# Designing a minibinder for the UPF0301 protein Spro_4027

The target, Spro_4027 from Enterobacterales: MNLQHHFLIAMPSLQDPRFKRSVIYVCEHNEDGAMGLVINKPVEQFTVETVLSKLKIMPQARDPAISLDKPVFAGGPLADDRGFILHTPRKGFGSSIQISPDTMITTSKDVLETLGTPEQPDDVLVALGYAGWEKGQLEQEVLENAWLTIEADTDILFHTPIASRWREAANRLGIDICSIANHAGHA

The starting binder: MRRLTLREFLAISPEFWYIDEDGDIKVVRLTEEDIREFIAWYRDHPGGSYFTIPEALKEFIKRKRQ

This is the structural model for those sequences.
């Protein structure tokens, strides 16, 4: 089982408050474990503009048509003070790795210096922290029906409204997950 | 130096930013030698996982500054 570049979609029965109704983009899945970013839980009152301000970054050639009032996501409970930038492919960033043909992850400051300018990647998601699974853990959780899985697409990842991502990801499997949530109260 | 796994890269990239205890954002830059030293040091410690790399890196950086 390799779920790299897939979404994990929390089933309604999953009640862990860190992951309830979450959508996770899986960055890595191998025999040693898995790592992913929650993509639908914004950090309250914390935006890309906040990050740039705290780093004292003044983007060169700022394009005022490009909003910096975009959310930063709580990517997961591990290293929740560390920044990760998931984006569509772009050359020239110092600390980057490609996850798929359509996605890269960057940790270096240089990508932040492009935000709000024409030089930024076409699509960007900024997260603090990540979700992790130890050896065999994600596989067991999938077998126990904690997660639906689907190959990721960039529309849900970057463009779909945050509040709709959970429902829309399930819809790509032909599943009305809201209907399941409404009818799961047997007992 | 062998290639980093994605997990190792995301945990100990050559440059990353984080929010410190005071709410300020800091940038850490590691040389290739720093990364090689951390990986060697970390592999000699039992219990390496996605859960322990970020804390281990903080301890490694403290030791480097001393």
């Amino acid at each position: 089982m390799n779920l790299q570049h897939h979404f994990l979609i929390a089933m309604p029965s999953l009640q862990d408050p860190r992951f309830k109704r979450s959508v996770i983009y899986v960055c890595e899945h191998n025999e040693d474990g898995a790592m992913g970013l929650v993509i639908n839980k914004p950090v309250e009152q914390f935006t890309v503009e906040t990050v740039l301000s705290k780093l004292k970054i003044m983007p060169q050639a700022r394009d005022p048509a490009i909003s910096l009032d975009k959310p930063v996501f709580a990517g997961g409970p591990l290293a929740d003070d560390r920044g990760f930038i998931l984006h569509t492919p772009r050359k020239g960033f110092g600390s980057s790795i490609q996850i798929s043909p359509d996605t890269m992850i960057t940790t270096s400051k240089d990508v932040l210096e492009t935000l709000g300018t024409p030089e930024q990647p076409d699509d960007v998601l900024v997260a603090l922290g990540y979700a992790g699974w130890e050896k065999g853990q994600l596989e067991q959780e999938v077998l126990e029906n904690a997660w639906l899985t689907i190959e990721a697409d960039t529309d849900i990842l970057f463009h779909t409204p945050i509040a709709s991502r959970w429902r829309e990801a399930a819809n790509r499997l032909g599943i009305d997950i809201c209907s399941i949530a409404n009818h799961a109260g047997h007992a | 130096m062998r290639r980093l796994t994605l997990r190792e890269f995301l945990a100990i990239s050559p440059e990353f930013w984080y929010i410190d205890e005071d709410g300020d954002i800091k940038v850490v830059r590691l040389t290739e030698e720093d990364i090689r030293e951390f990986i060697a040091w970390y592999r000699d410690h039992p219990g390496g996982s996605y859960f322990t790399i970020p804390e281990a890196l903080k301890e490694f950086i403290k030791r480097k500054r001393q």

All structures and binding effects here are computed predictions, not measurements.

## Trial 1: W17T

Suppose the binder carries W17T. What happens to binding?

Result: It is predicted to weaken sharply. Trp17, on the binder's first strand, nestles among the target's Val51, Ile85, Leu112, Val126 and Leu128 and pairs backbones with Gly83. The variant has no reliable bound structure, probably because threonine is too small and polar to fill this pocket.

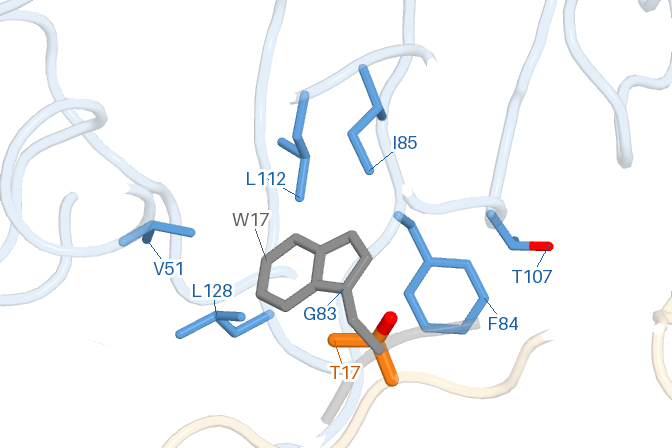
W17T near the target's Val51, Ile85 and Leu128, with the old side chain gray, the new one orange and target residues blue. Dashes in these pictures mark polar contacts in a single prediction; a bond that most other predictions lack is treated as absent in the text.

## Trial 2: E15I

Is E15I predicted to improve on the current lead?

Result: No, it is a big step backward. On the same strand, Glu15 hydrogen-bonds through its side chain to the backbone of the target's Lys109. Isoleucine cannot make that bond, which may be why no dependable complex emerges.

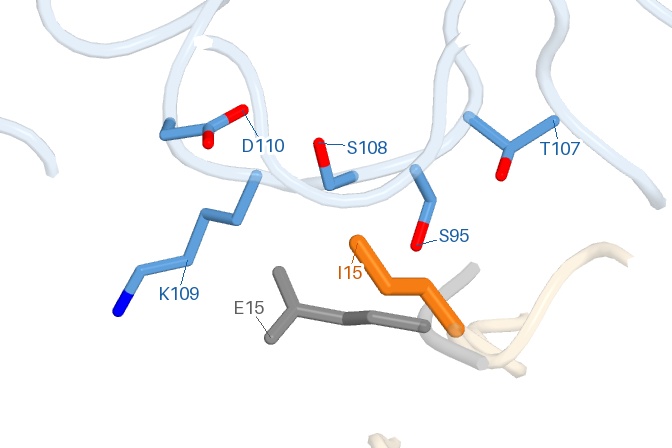
E15I, laid onto the earlier design's pose, near the target's Thr107, Ser108 and Lys109.

## Trial 3: I25L

How does I25L affect complex formation?

Result: Complex formation is predicted to be disfavored. Ile25, on the binder's second strand, rests against the target's Val51, Lys54 and Leu55. With leucine, the binding arrangement becomes uncertain. It is similarly hydrophobic, so shape may be the issue.

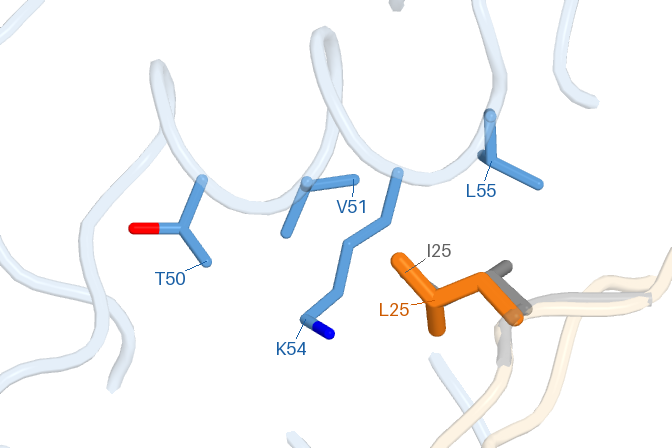
I25L beside the target's Val51, Lys54 and Leu55.

## Trial 4: I25V

Does I25V hurt binding?

Result: No, predicted binding is essentially unchanged. Valine reaches the same three target residues, so isoleucine's extra carbon seems dispensable. The starting design remains the current lead.

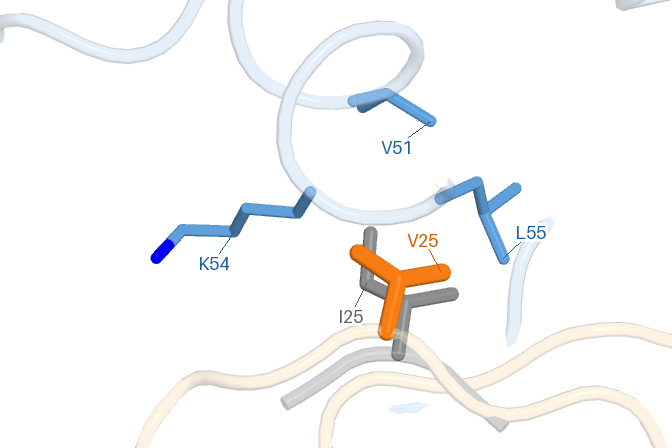
I25V beside the target's Val51, Lys54 and Leu55.

## Trial 5: E15K

What is the verdict on E15K?

Result: Strongly detrimental in the prediction, with no trustworthy placement of the binder. Lysine removes the hydrogen-bond acceptor and brings positive charge toward the target's Lys109, and both could contribute.

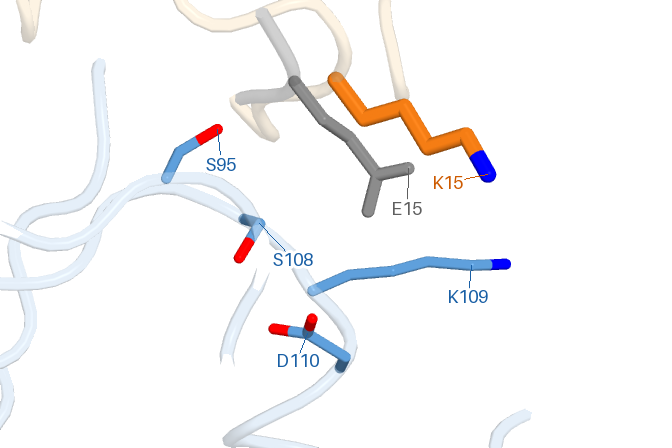
E15K near the target's Ser108, Lys109 and Asp110.

## Trial 6: E15A

Suppose we introduce E15A. What happens to binding?

Result: It probably weakens, though less than with isoleucine or lysine. The complex is again uncertain. Alanine adds neither bulk nor charge, suggesting that losing the carboxylate is costly in itself.

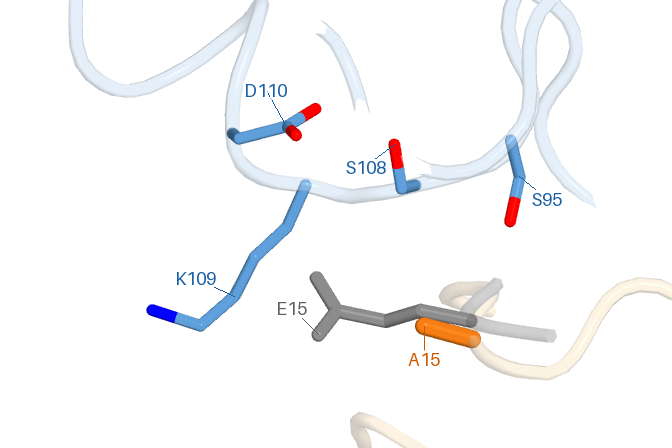
E15A near the target's Ser108, Lys109 and Asp110.

## Trial 7: F9K

Is F9K predicted to beat the current lead?

Result: Yes, it is an improvement and becomes the current lead. Phe9, in the binder's first helix, lies against the target's Ser95, Ser96 and Ile97. Lysine keeps only Ile97. Nearby, the binder's Leu6 gains the target's Met35 and its Arg7 gains Tyr130, while some contacts elsewhere disappear. A flexible side chain may let the helix settle better.

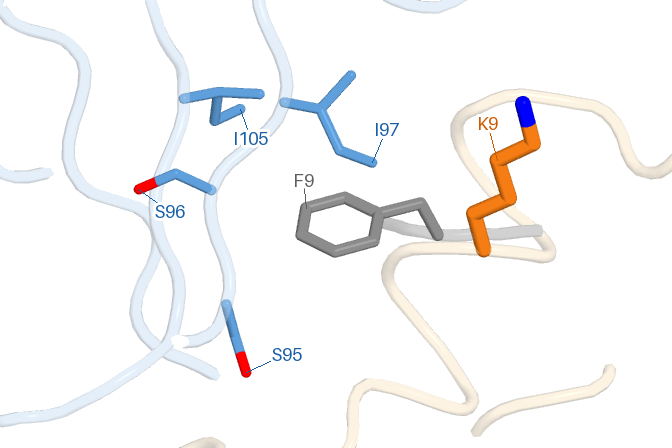
F9K beside the target's Ser95, Ser96 and Ile97.

## Trial 8: L6H

What does L6H do to complex formation?

Result: The model disfavors it. Leu6, also in the first helix, touches the target's Cys27, Glu28, Met35 and Ile97. Histidine keeps the backbone hydrogen bond to Glu28 but loses Cys27 and Met35. Its polar ring seems a poor match for this largely hydrophobic patch.

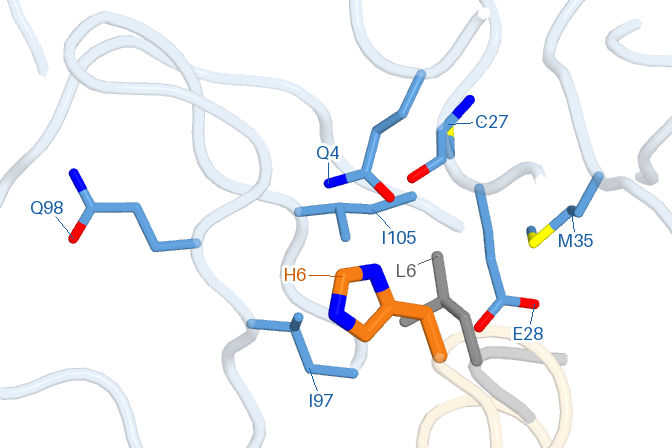
L6H among the target's Cys27, Glu28, Met35 and Ile97.

## Trial 9: E15M

Does E15M hurt binding?

Result: Yes, it is predicted to hurt badly, leaving no convincing bound structure. Methionine approximates glutamate's length without its carboxylate, so reach alone apparently cannot replace the bond to the target's Lys109 backbone.

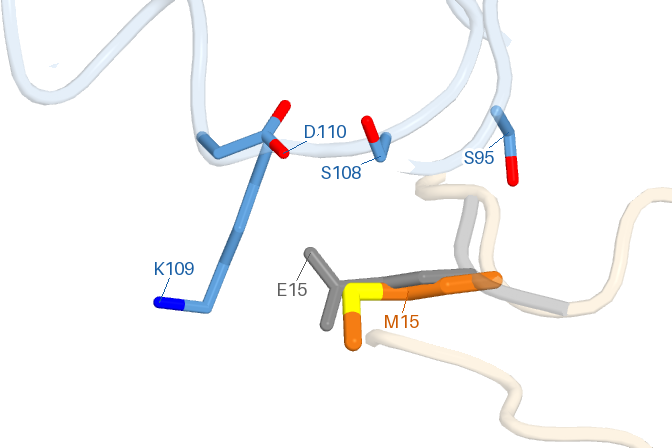
E15M near the target's Ser108, Lys109 and Asp110.

## Trial 10: L6E

And the verdict on L6E?

Result: Detrimental to predicted binding. Glutamate gives up the target's Cys27, Met35 and Ile97 and puts a negative charge beside Glu28. Lost hydrophobic contact and repulsion probably outweigh the backbone hydrogen bonds gained elsewhere.

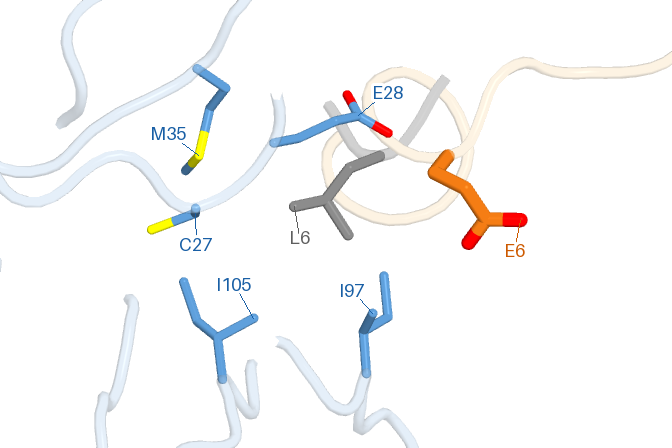
L6E among the target's Cys27, Glu28, Met35 and Ile97.

## Trial 11: P54H

Suppose P54H goes into the binder. What happens to binding?

Result: It likely improves, and this variant becomes the current lead. Pro54, in the binder's third helix, touches only the target's Ala79 at this stage. Histidine keeps that contact, leans against Tyr130 and hydrogen-bonds to Arg82 and Tyr130. Proline's side chain cannot form such bonds, which plausibly explains the gain.

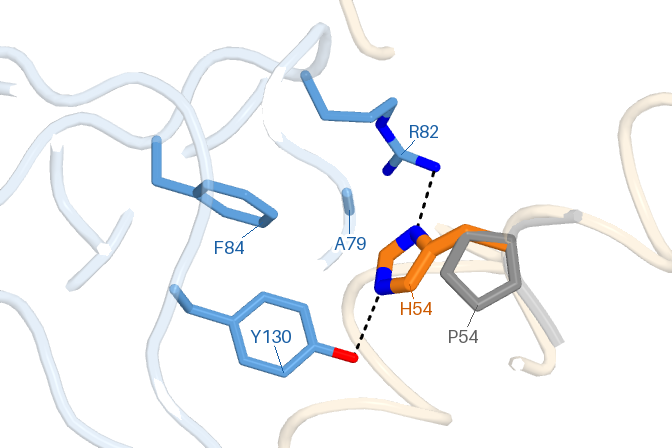
P54H near the target's Ala79, Arg82 and Tyr130.

## Trial 12: E15Y

Is E15Y predicted to do better than the current lead?

Result: No, it is a major step backward. Tyrosine preserves the main-chain bonds to the target's Ser95 and Thr107 and lies against Ser108 and Lys109. The side-chain bond to the Lys109 backbone is gone, however, and extra surface contact apparently cannot compensate.

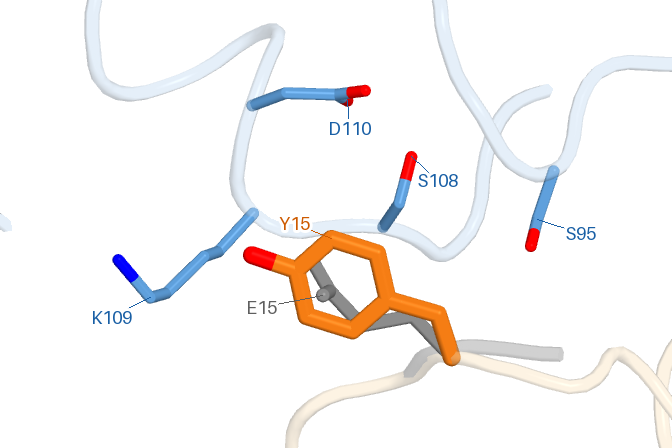
E15Y near the target's Ser95, Ser108 and Lys109.

## Trial 13: I25F+F51E+H54E

How does I25F+F51E+H54E affect complex formation?

Result: Complex formation is predicted to be favored, and all three mutations enter the current lead. Phe25 keeps isoleucine's partners and also reaches the target's Phe46, extending the hydrophobic contact. Binder position 51, in a loop, has no persistent target contact before or after. Glu54 retains the hydrogen bond to Tyr130 and touches Arg82 without hydrogen-bonding to it. Because they arrive together, no single mutation can take the credit.

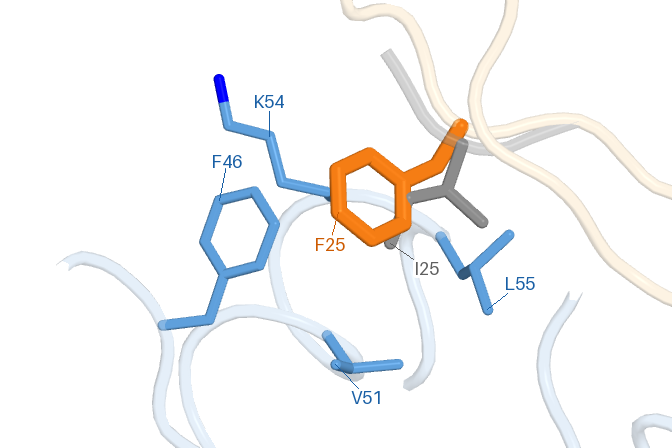
I25F beside the target's Phe46, Val51, Lys54 and Leu55.

## Trial 14: I12F

Does I12F hurt binding?

Result: No, it is predicted to help and joins the current lead. Neither side chain at this first-helix position holds a lasting target contact. Elsewhere, the binder's Glu54 shifts from the target's Arg82 to Leu78, and its Leu57 meets Arg82. The contacts don't readily explain the gain, though the ring might alter the binder's internal packing.

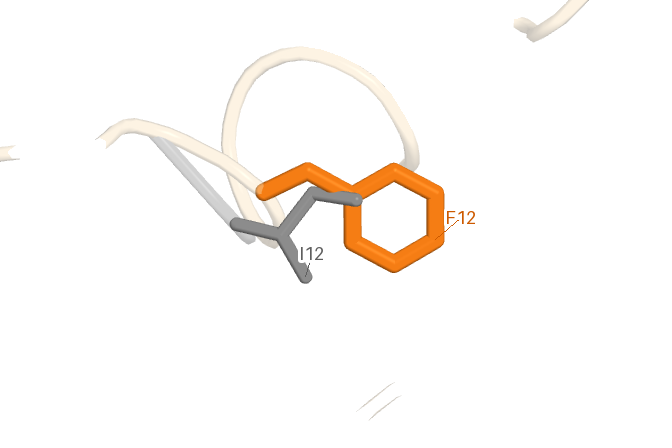
I12F, with no target residue close enough to be drawn.

## Trial 15: R7A+V27I+E54H

What is the verdict on R7A+V27I+E54H?

Result: Strongly detrimental, according to the model. Ala7 keeps the target's Tyr130 but loses Met35. Ile27, on the binder's second strand, adds Leu55 to valine's contact with Lys109. His54 gains Phe84 and a hydrogen bond to Arg82, but loses Leu78 and the bond to Tyr130. The binder's Glu55 also nears the like-charged target residue Asp81. The blame cannot be assigned, especially as His54 helped when it replaced proline.

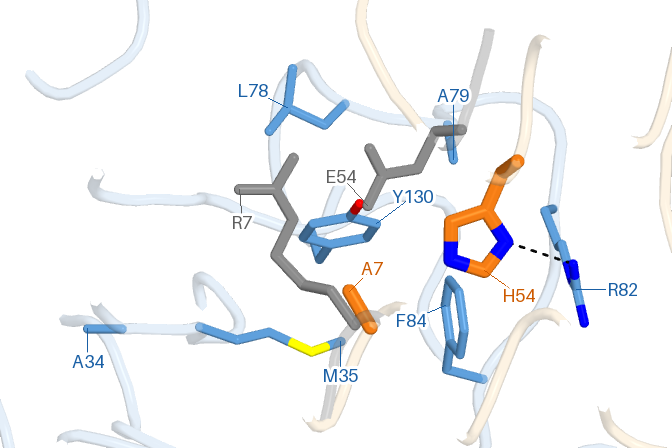
E54H and R7A near the target's Met35, Leu78, Arg82 and Tyr130.

## Trial 16: L6Y

Suppose the binder takes L6Y. What happens to binding?

Result: It is expected to weaken greatly. Tyrosine keeps most of leucine's partners, trading the target's Ile99 for Ile105, while the binder's Lys9, Glu54 and Leu57 lose contacts. The larger ring may push the binder out of position.

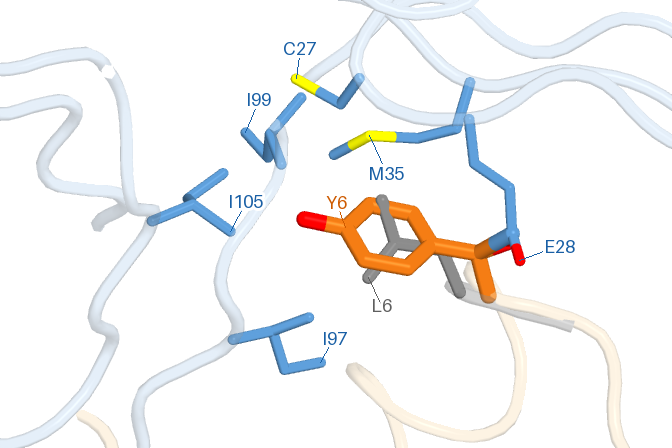
L6Y among the target's Met35, Ile97, Ile99 and Ile105.

## Trial 17: L6G

Is L6G predicted to improve on the current lead?

Result: No, it falls far behind. Only the backbone hydrogen bond to the target's Glu28 survives at this position. Glycine leaves the hydrophobic patch uncovered and may also loosen the helix.

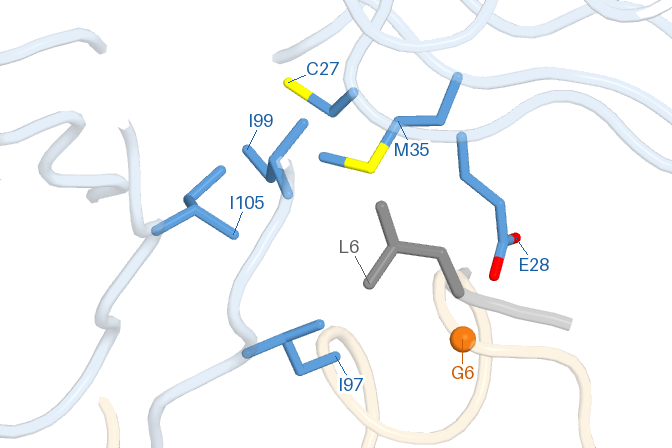
L6G near the target's Cys27, Glu28, Met35 and Ile97.

## What this target wants

The best design comes from trial 14 and carries F9K+I12F+I25F+F51E+P54E. It is predicted to bind far better than the starting binder, with a confidently modelled interface.

Its sequence: MRRLTLREKLAFSPEFWYIDEDGDFKVVRLTEEDIREFIAWYRDHPGGSYETIEEALKEFIKRKRQ

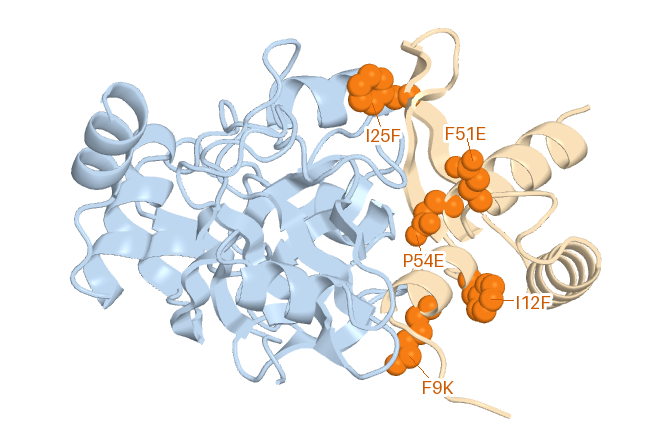
The final complex, with the target pale blue, the binder pale orange and side chains that differ from the start as orange spheres.

The predictions favor three binder anchors: a large hydrophobic Trp17 in the pocket around the target's Val51 and Leu128, a Glu15 carboxylate bonded to the Lys109 backbone, and a medium-sized aliphatic Leu6 against Met35 and Ile97. The binder's Leu10 and Ile19 add hydrophobic contact, though neither was varied.

Around these anchors, the models prefer lysine at binder position 9, phenylalanine at 12 and a side chain at 54 that can hydrogen-bond to the target's Tyr130. Position 25 accepts isoleucine or valine, while Phe25, Glu51 and Glu54 are supported only as a group.

The predictions argue against shrinking Trp17, removing Glu15's carboxylate, putting leucine at 25, or giving position 6 a polar, bulky or missing side chain.